# Mutating a minibinder against the toxin CcdB

The target is the toxin CcdB from Paracoccaceae.

Target sequence: MADQFDLYRMAEGDYVIVLQSDLLDDLNTRAVCLAIPEGAAVPALSALSPVLTAGDIRLRLAPHVLATLTVAELGSFVASFSHERDRIIRAFDLMLTGS

Starting binder sequence: SNMAFFDVLVEYIEELIEKDFETLEEFKEEYKRAVKQYYADEGEELSDDALKIIDDFATFGAWAYEQSKKGNKMVFFSAEEILELLNS

The two are predicted to dock like this:
Amino acid sequence: MADQFDLYRMAEGDYVIVLQSDLLDDLNTRAVCLAIPEGAAVPALSALSPVLTAGDIRLRLAPHVLATLTVAELGSFVASFSHERDRIIRAFDLMLTGS
Amino acid sequence: SNMAFFDVLVEYIEELIEKDFETLEEFKEEYKRAVKQYYADEGEELSDDALKIIDDFATFGAWAYEQSKKGNKMVFFSAEEILELLNS
């Protein structure tokens, strides 16, 4: 439940991707980052905001916008983005190191 | 370097949002200047990727500046904390 790289839609409508390793799934909280639906006002040319897909869902990752939520605050499961793991990790590595 | 790149970027956001700027463009230009100066003083060349990331953080910093002026506080993870979340 609430596995790493799962996409959730919060009650207020924002989308978040779970970052927390599944090894920590005993916790009642999850570290997440913001996911922005395609067409939002996010810089399109930035390497930090890759476009990720799962079926018909297209969104941009915002690796610099992080939060800690309870499992209850995550809202509704939308999709797993575990197939995009390498792209997500690369965006964070680039942000963290500048290379 | 003793500080991770991300931690430097966050430190300058935290510092500059406490100041006053007439426009968001002035905030962004000062942010980019200050971060670039930090690395110039350290004797380090910035890659094209690092420069793009600094530009992205200037935009994010301007948003954080607006939030700060509205009375909203921002909390940031450290580079070490983010790596632990991803690799643990």

Nothing here is measured in an experiment: the structures and the effects on binding are all computed predictions.

## 1. I82E

In the starting design, which is the first incumbent, Ile82 of helix 4 sits against the target's Leu66, Phe92 and Leu96. How would you characterise the impact of I82E on the bound state?

Prediction: The bound state is strongly destabilised, and the starting design stays. The mutant has no reliable bound structure from which to read new contacts. The likely cost is burying a charged glutamate among three nonpolar side chains, which cannot replace the water it gives up.

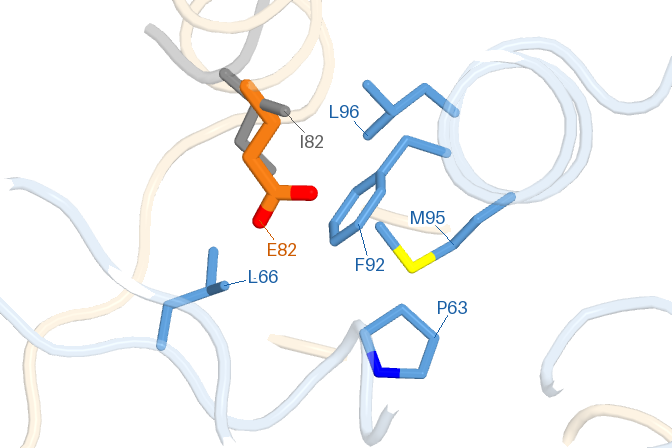
I82E beside target Leu66, Phe92 and Leu96, with the old side chain in gray, the new one in orange and the target's residues in blue. Dashes in these pictures mark polar contacts in a single prediction; the text follows the consensus of the predictions, so the two can differ.

## 2. F60I

Phe60, on binder helix 3, rests against the target's His64 and Val65. In what direction, if any, would F60I move binding?

Prediction: Downward, by a long way, so Phe60 is kept. Where the mutant sits on the target is uncertain. Isoleucine is still hydrophobic, which suggests that this patch needs the reach or flat face of the ring.

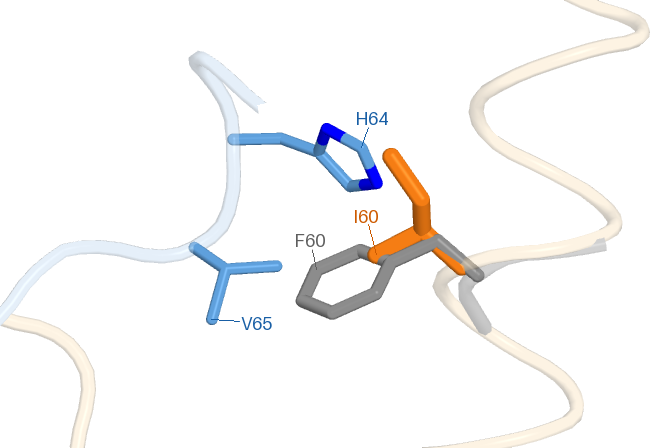
F60I laid onto the incumbent's pose, with target His64 and Val65.

## 3. F77T

Phe77 lies in a binder loop and touches Leu66 and Ala67 on a target strand. With F77T, is binding tightened or loosened?

Prediction: Greatly loosened, by the look of it, and the mutation is dropped. No dependable binding mode emerges. Threonine is small and partly polar, and probably leaves bare much of the nonpolar surface that phenylalanine covers.

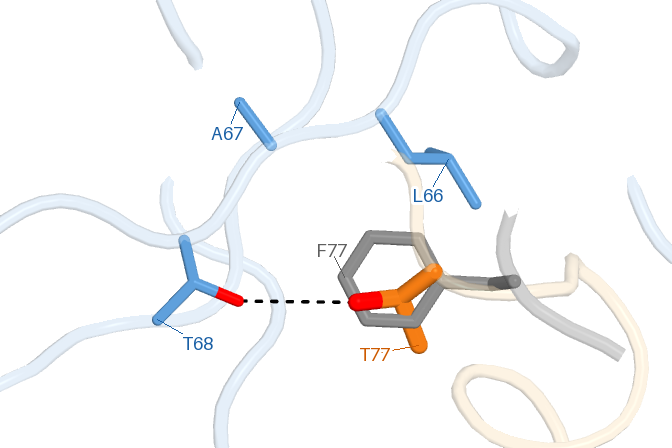
F77T with target Leu66, Ala67 and Thr68.

## 4. S47T

Ser47, in the loop before binder helix 3, forms a hydrogen bond to the backbone of target Gly98. Tighter or looser binding after S47T?

Prediction: Much looser, so serine stays. The mutant cannot be placed with confidence. Threonine retains a hydroxyl, so the hydrogen bond alone does not explain the result; the added methyl group may crowd the site or alter the loop's shape.

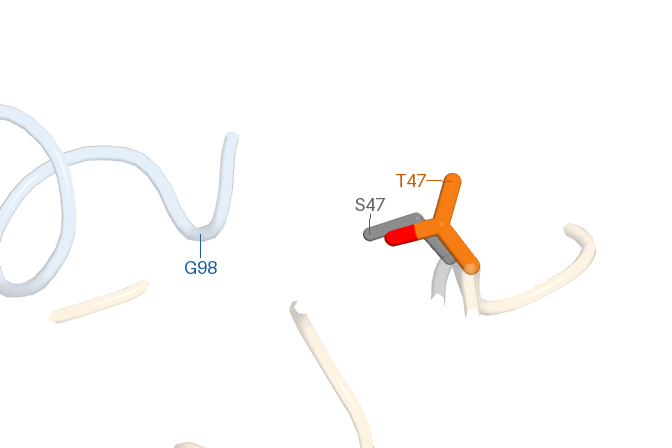
S47T superimposed on the incumbent's pose, next to target Gly98.

## 5. A50V

Ala50, on binder helix 3, lies against target Gly98. Does A50V make the binder bind the target better?

Prediction: No, it binds worse, and the incumbent stands. The modelled complex is too uncertain to show what valine touches. Alanine against glycine allows a very close approach, which two extra methyl groups may obstruct.

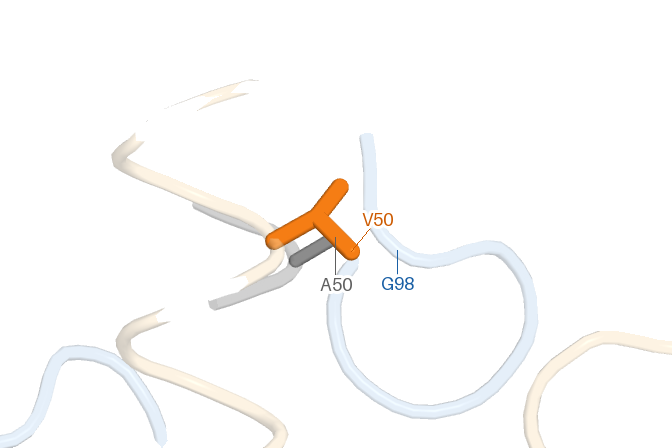
A50V laid onto the incumbent's pose, with target Gly98.

## 6. F77H

The binder's loop residue Phe77 covers target Leu66 and Ala67, and histidine offers a different aromatic ring. Is binding preserved, improved or reduced following F77H?

Prediction: Sharply reduced, so Phe77 remains. The mutant has no well-defined position on the target. Aromatic character alone seems insufficient: histidine, like threonine, is smaller and more polar than phenylalanine and probably suits this hydrophobic patch poorly.

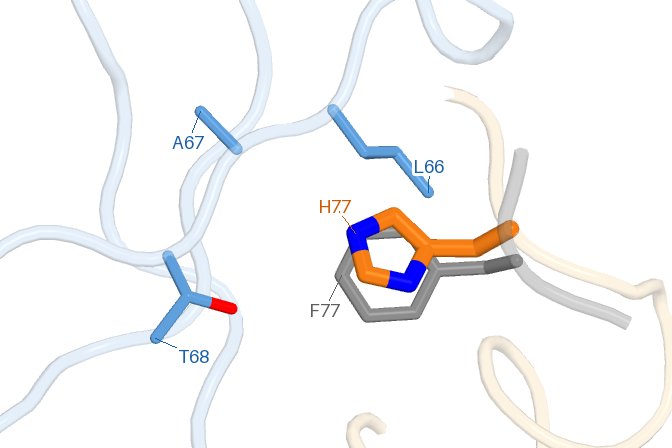
F77H near target Leu66, Ala67 and Thr68.

## 7. F57D

Phe57, on binder helix 3, contacts the target's Leu48, His64 and Met95. How would you characterise the impact of F57D on the bound state?

Prediction: The bound state is destabilised, and the mutation is set aside. Its contacts cannot be assigned reliably. Aspartate presumably gives up the ring's packing against leucine and methionine while bringing a charge into largely nonpolar surroundings.

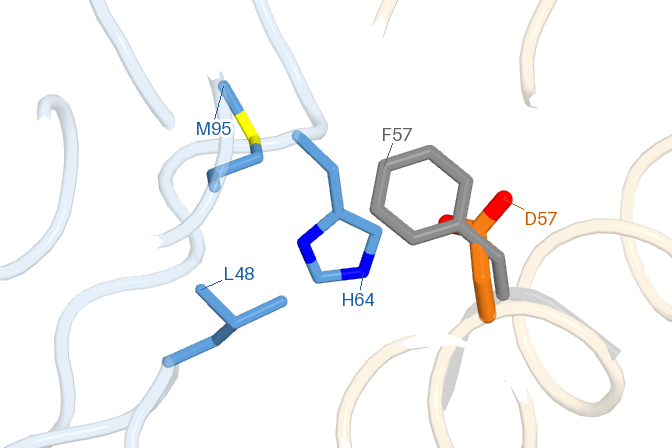
F57D overlaid on the incumbent's pose, with target Leu48, His64 and Met95.

## 8. I82M

Binder Ile82 meets target Leu66, Phe92 and Leu96 from helix 4, and methionine is a nonpolar residue of similar volume. In what direction, if any, would I82M move binding?

Prediction: Steeply downward, leaving the incumbent in place. No trustworthy bound arrangement is found. Since no charge is involved this time, shape appears to matter as well: compact, branched isoleucine may fill the site in a way that a long, flexible chain cannot.

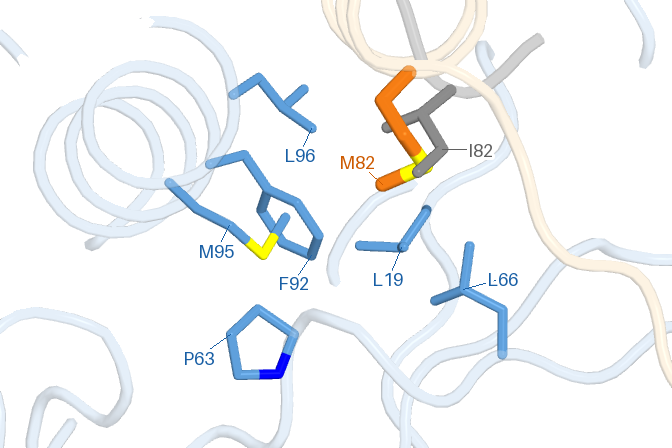
I82M among target Leu19, Leu66, Phe92, Met95 and Leu96.

## 9. F5Y

Phe5, on binder helix 1, leans on Thr97 and Gly98 near the target's C-terminus. With F5Y, is binding tightened or loosened?

Prediction: Loosened, it appears, and Phe5 is retained. The mutant's placement is unclear. Tyrosine adds only a hydroxyl to the ring, and that group may lack either room or a hydrogen-bonding partner here.

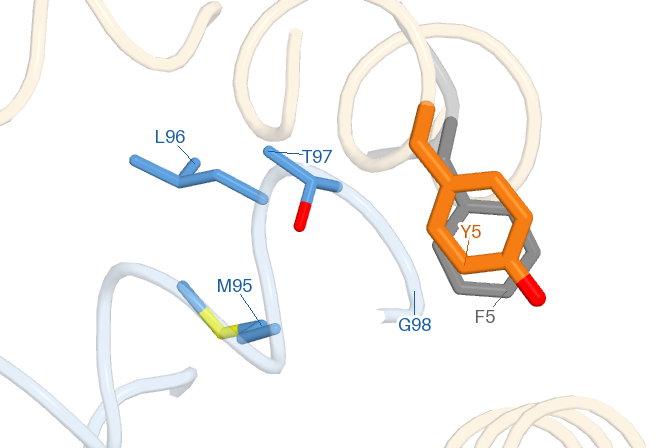
F5Y laid onto the incumbent's pose, with target Met95, Leu96, Thr97 and Gly98.

## 10. F77M

Binder Phe77 reaches from its loop to target Leu66 and Ala67, and methionine replaces its ring with a flexible nonpolar chain. Tighter or looser binding after F77M?

Prediction: Looser, so the incumbent is unchanged. The new contacts are uncertain, but the predicted loss is smaller than with threonine or histidine. A plausible reading is that hydrophobicity supplies part of what this position needs and the broad phenyl ring supplies the rest.

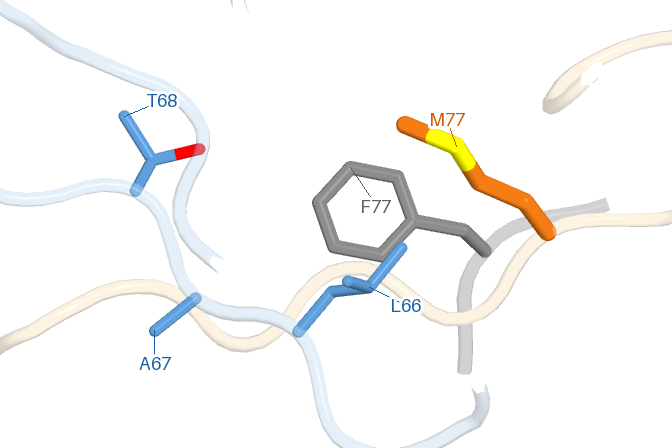
F77M alongside target Leu66, Ala67 and Thr68.

## 11. I82F

Ile82 of binder helix 4 nestles against target Leu66, Phe92 and Leu96, and phenylalanine brings a larger hydrophobic surface. Does I82F make the binder bind better?

Prediction: No, it binds far worse, and Ile82 stays. The mutant lacks a convincing bound structure. The ring may be too bulky, and together with glutamate and methionine it points to a site selective for both nonpolar character and shape.

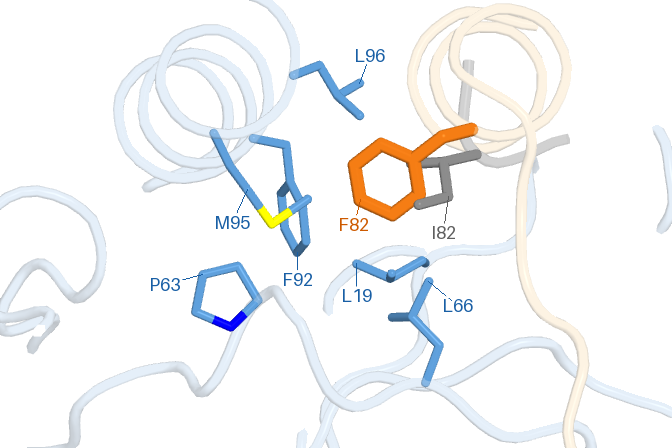
I82F among target Leu19, Leu66, Phe92, Met95 and Leu96.

## 12. F5L

The ring of Phe5, on binder helix 1, touches target Thr97 and Gly98. Is binding preserved, improved or reduced following F5L?

Prediction: Reduced, and the mutation is not carried forward. Leucine's partners cannot be identified with confidence. A flat ring probably covers the exposed backbone around a glycine better than a smaller, branched side chain does, and the tyrosine result suggests that the ring is best left unsubstituted.

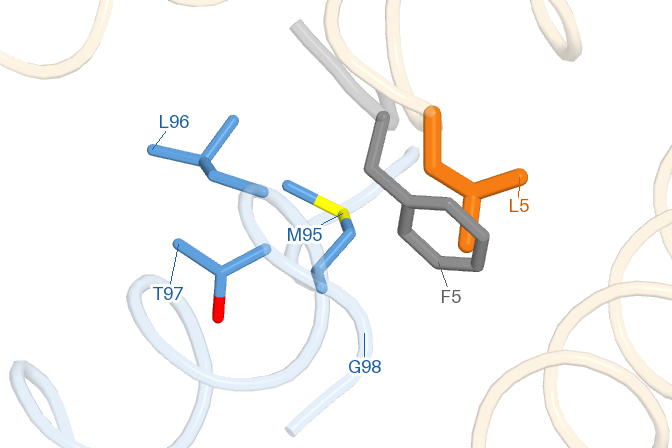
F5L with target Met95, Leu96, Thr97 and Gly98.

## 13. L85S

Leu85, on binder helix 4, touches target Ala31 and shares a backbone-to-backbone hydrogen bond with target Ser21. How would you characterise the impact of L85S on the bound state?

Prediction: The bound state is destabilised, so Leu85 is kept. The mutant's binding mode is unresolved. Serine could in principle make the same backbone bond, so lost hydrophobic packing or serine's weaker preference for helices is the likelier cause.

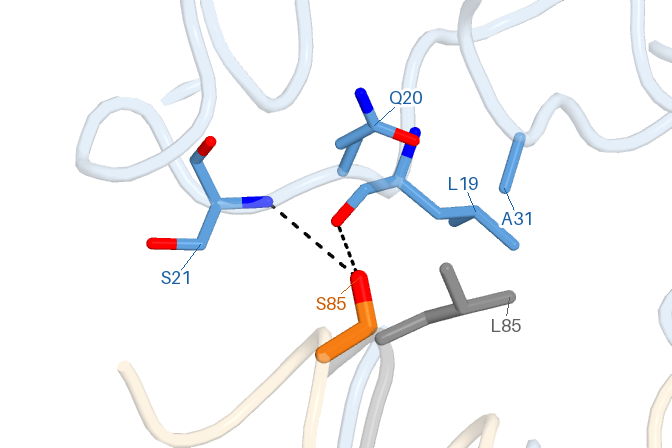
L85S near target Leu19, Gln20, Ser21 and Ala31.

## 14. D49I

Asp49, on binder helix 3, lies against Leu94 on a target helix. In what direction, if any, would D49I move binding?

Prediction: Upward, by a wide margin, and this mutant becomes the incumbent. Ile49 touches the same Leu94, now pairing one hydrophobic side chain with another, which probably avoids the cost of holding a carboxylate against a nonpolar surface. The predicted gain comes even though binder Ser47 loses its hydrogen bond to target Gly98 and binder Phe57 loses contact with target Leu48.

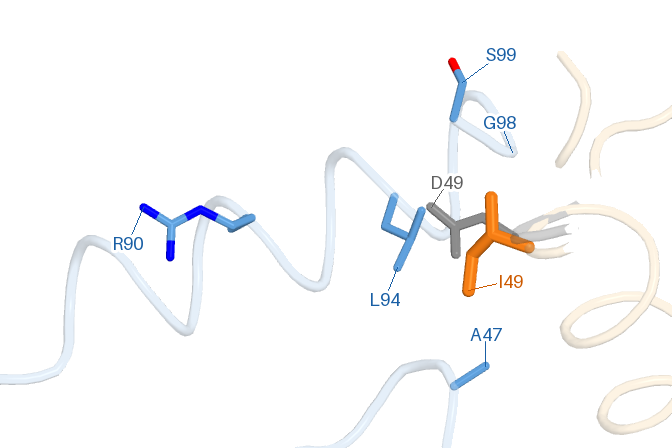
D49I with target Ala47, Arg90, Leu94, Gly98 and Ser99.

## 15. F5L with Ile49 in place

In the incumbent carrying D49I, Phe5 of helix 1 touches target Thr97 and Gly98, and its backbone hydrogen-bonds to that of target Leu96. With F5L, is binding tightened or loosened?

Prediction: Loosened, by the look of it, so the D49I design stands. Leu5 still touches Thr97 but loses both the Gly98 contact and the hydrogen bond, while binder Ile53 parts from target Leu94. This supports the idea that the ring helps seat the binder against the end of the target chain.

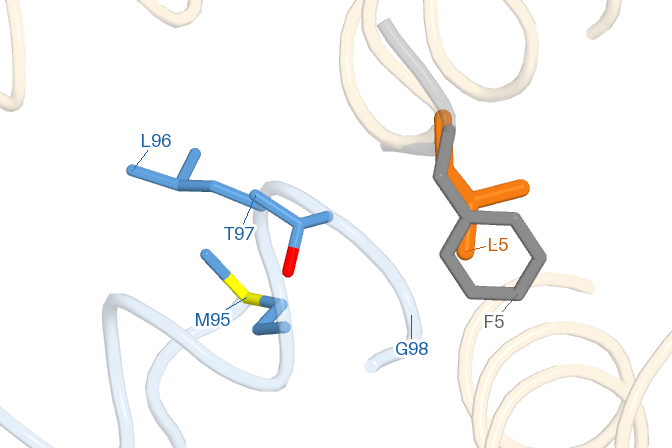
F5L in the Ile49 design, with target Met95, Leu96, Thr97 and Gly98.

## 16. L86I

Leu86, on helix 4 of the incumbent, contacts target Leu19 and Phe92, and its backbone hydrogen-bonds to target Gln4. Tighter or looser binding after L86I?

Prediction: Much looser, and Leu86 remains. No reliable complex is obtained. The two residues are isomers, so geometry is the likely cause: branching nearer the backbone may spoil the fit against the target or strain the end of the helix.

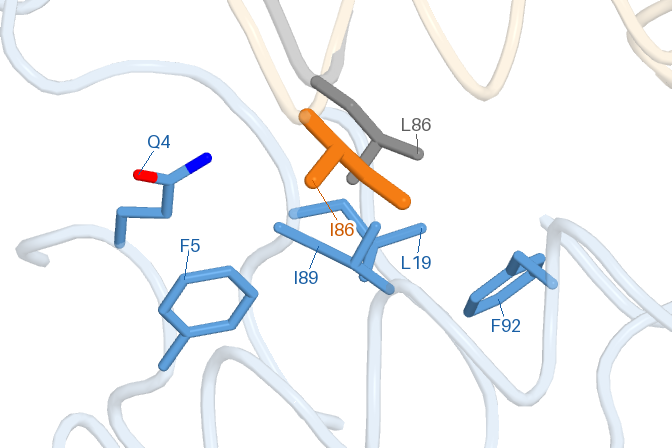
L86I with the target's Gln4, Leu19, Ile89 and Phe92.

## 17. F6Y

Phe6, on binder helix 1, rests on target Met95 and Leu96 and makes a backbone-to-backbone hydrogen bond with the latter. Does F6Y make the binder bind better?

Prediction: Yes, binding goes up greatly, and the new incumbent carries both F6Y and D49I. Tyr6 keeps the same packing and hydrogen bond. Elsewhere, binder Asp56 loses contact with target Leu45, and the backbone of binder Ser88 loses a hydrogen bond to target Ser21. These contacts do not explain the gain. The hydroxyl might suit a partly exposed position, but it shows no new bond to the target.

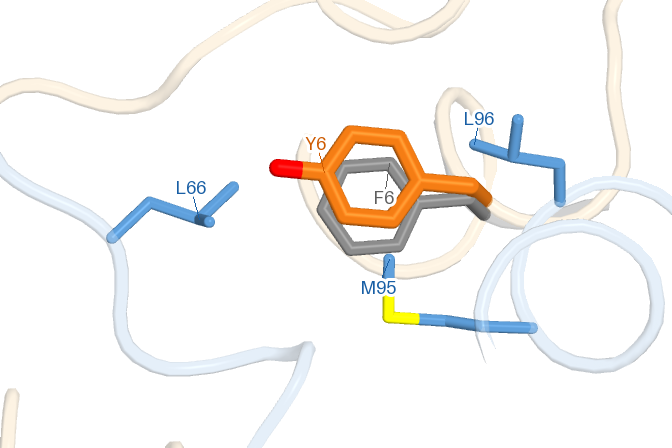
F6Y beside target Leu66, Met95 and Leu96.

## 18. A50V with Tyr6 and Ile49 in place

Ala50, on helix 3 of the incumbent, still sits against target Gly98. Is binding preserved, improved or reduced following A50V?

Prediction: Greatly reduced, so alanine stays. Val50 makes no consistent contact with the target, and the binder shifts position. As with the earlier A50V mutant, the likely reason is that valine is too large for the close approach to Gly98.

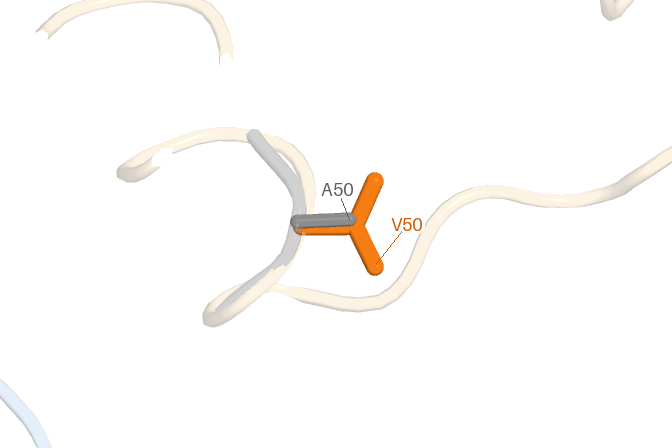
A50V with the incumbent laid onto the mutant's pose, where no target residue is close enough to be drawn.

## The best design and what the target wants

The best design overall carries F6Y and D49I. It is predicted to bind far better than the starting design, and its interface is modelled with confidence.

Final binder sequence: SNMAFYDVLVEYIEELIEKDFETLEEFKEEYKRAVKQYYADEGEELSDIALKIIDDFATFGAWAYEQSKKGNKMVFFSAEEILELLNS

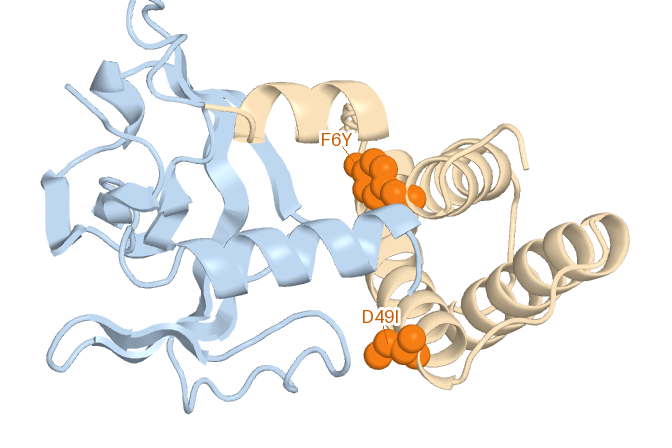
The whole final complex, with the target in pale blue, the binder in pale orange and the mutated side chains Tyr6 and Ile49 as orange spheres.

The predictions favor a mostly hydrophobic interface with closely matched shapes. Around the target's C-terminus, they prefer phenylalanine at binder position 5, against Thr97 and Gly98, and tyrosine at 6, against Met95 and Leu96; both hydrogen-bond through their backbones to target Leu96. They also favor a nonpolar isoleucine at binder position 49, against target Ala47 and Leu94, a small alanine at 50, facing Gly98, and serine over threonine at 47.

Along the target's His64 to Ala67, the predictions favor phenylalanines at binder positions 57, 60 and 77. On helix 4 they favor isoleucine at 82, against target Leu66, Phe92 and Leu96; leucine at 85, against Gln20 and Ala31; and leucine at 86, against Leu19, Ile89 and Phe92. Binder Ile53 and Leu83 add packing, and binder Asp56 hydrogen-bonds to target Ser46 and Ala47, though no mutant tests these positions.

The predictions argue against charged or small polar residues on the hydrophobic patches, extra bulk near target Gly98, and replacing the interface rings with aliphatic chains. Even conservative mutations need judging site by site: L86I and I82M are computed to be very costly, and the same added hydroxyl is favored at binder position 6 but disfavored at position 5.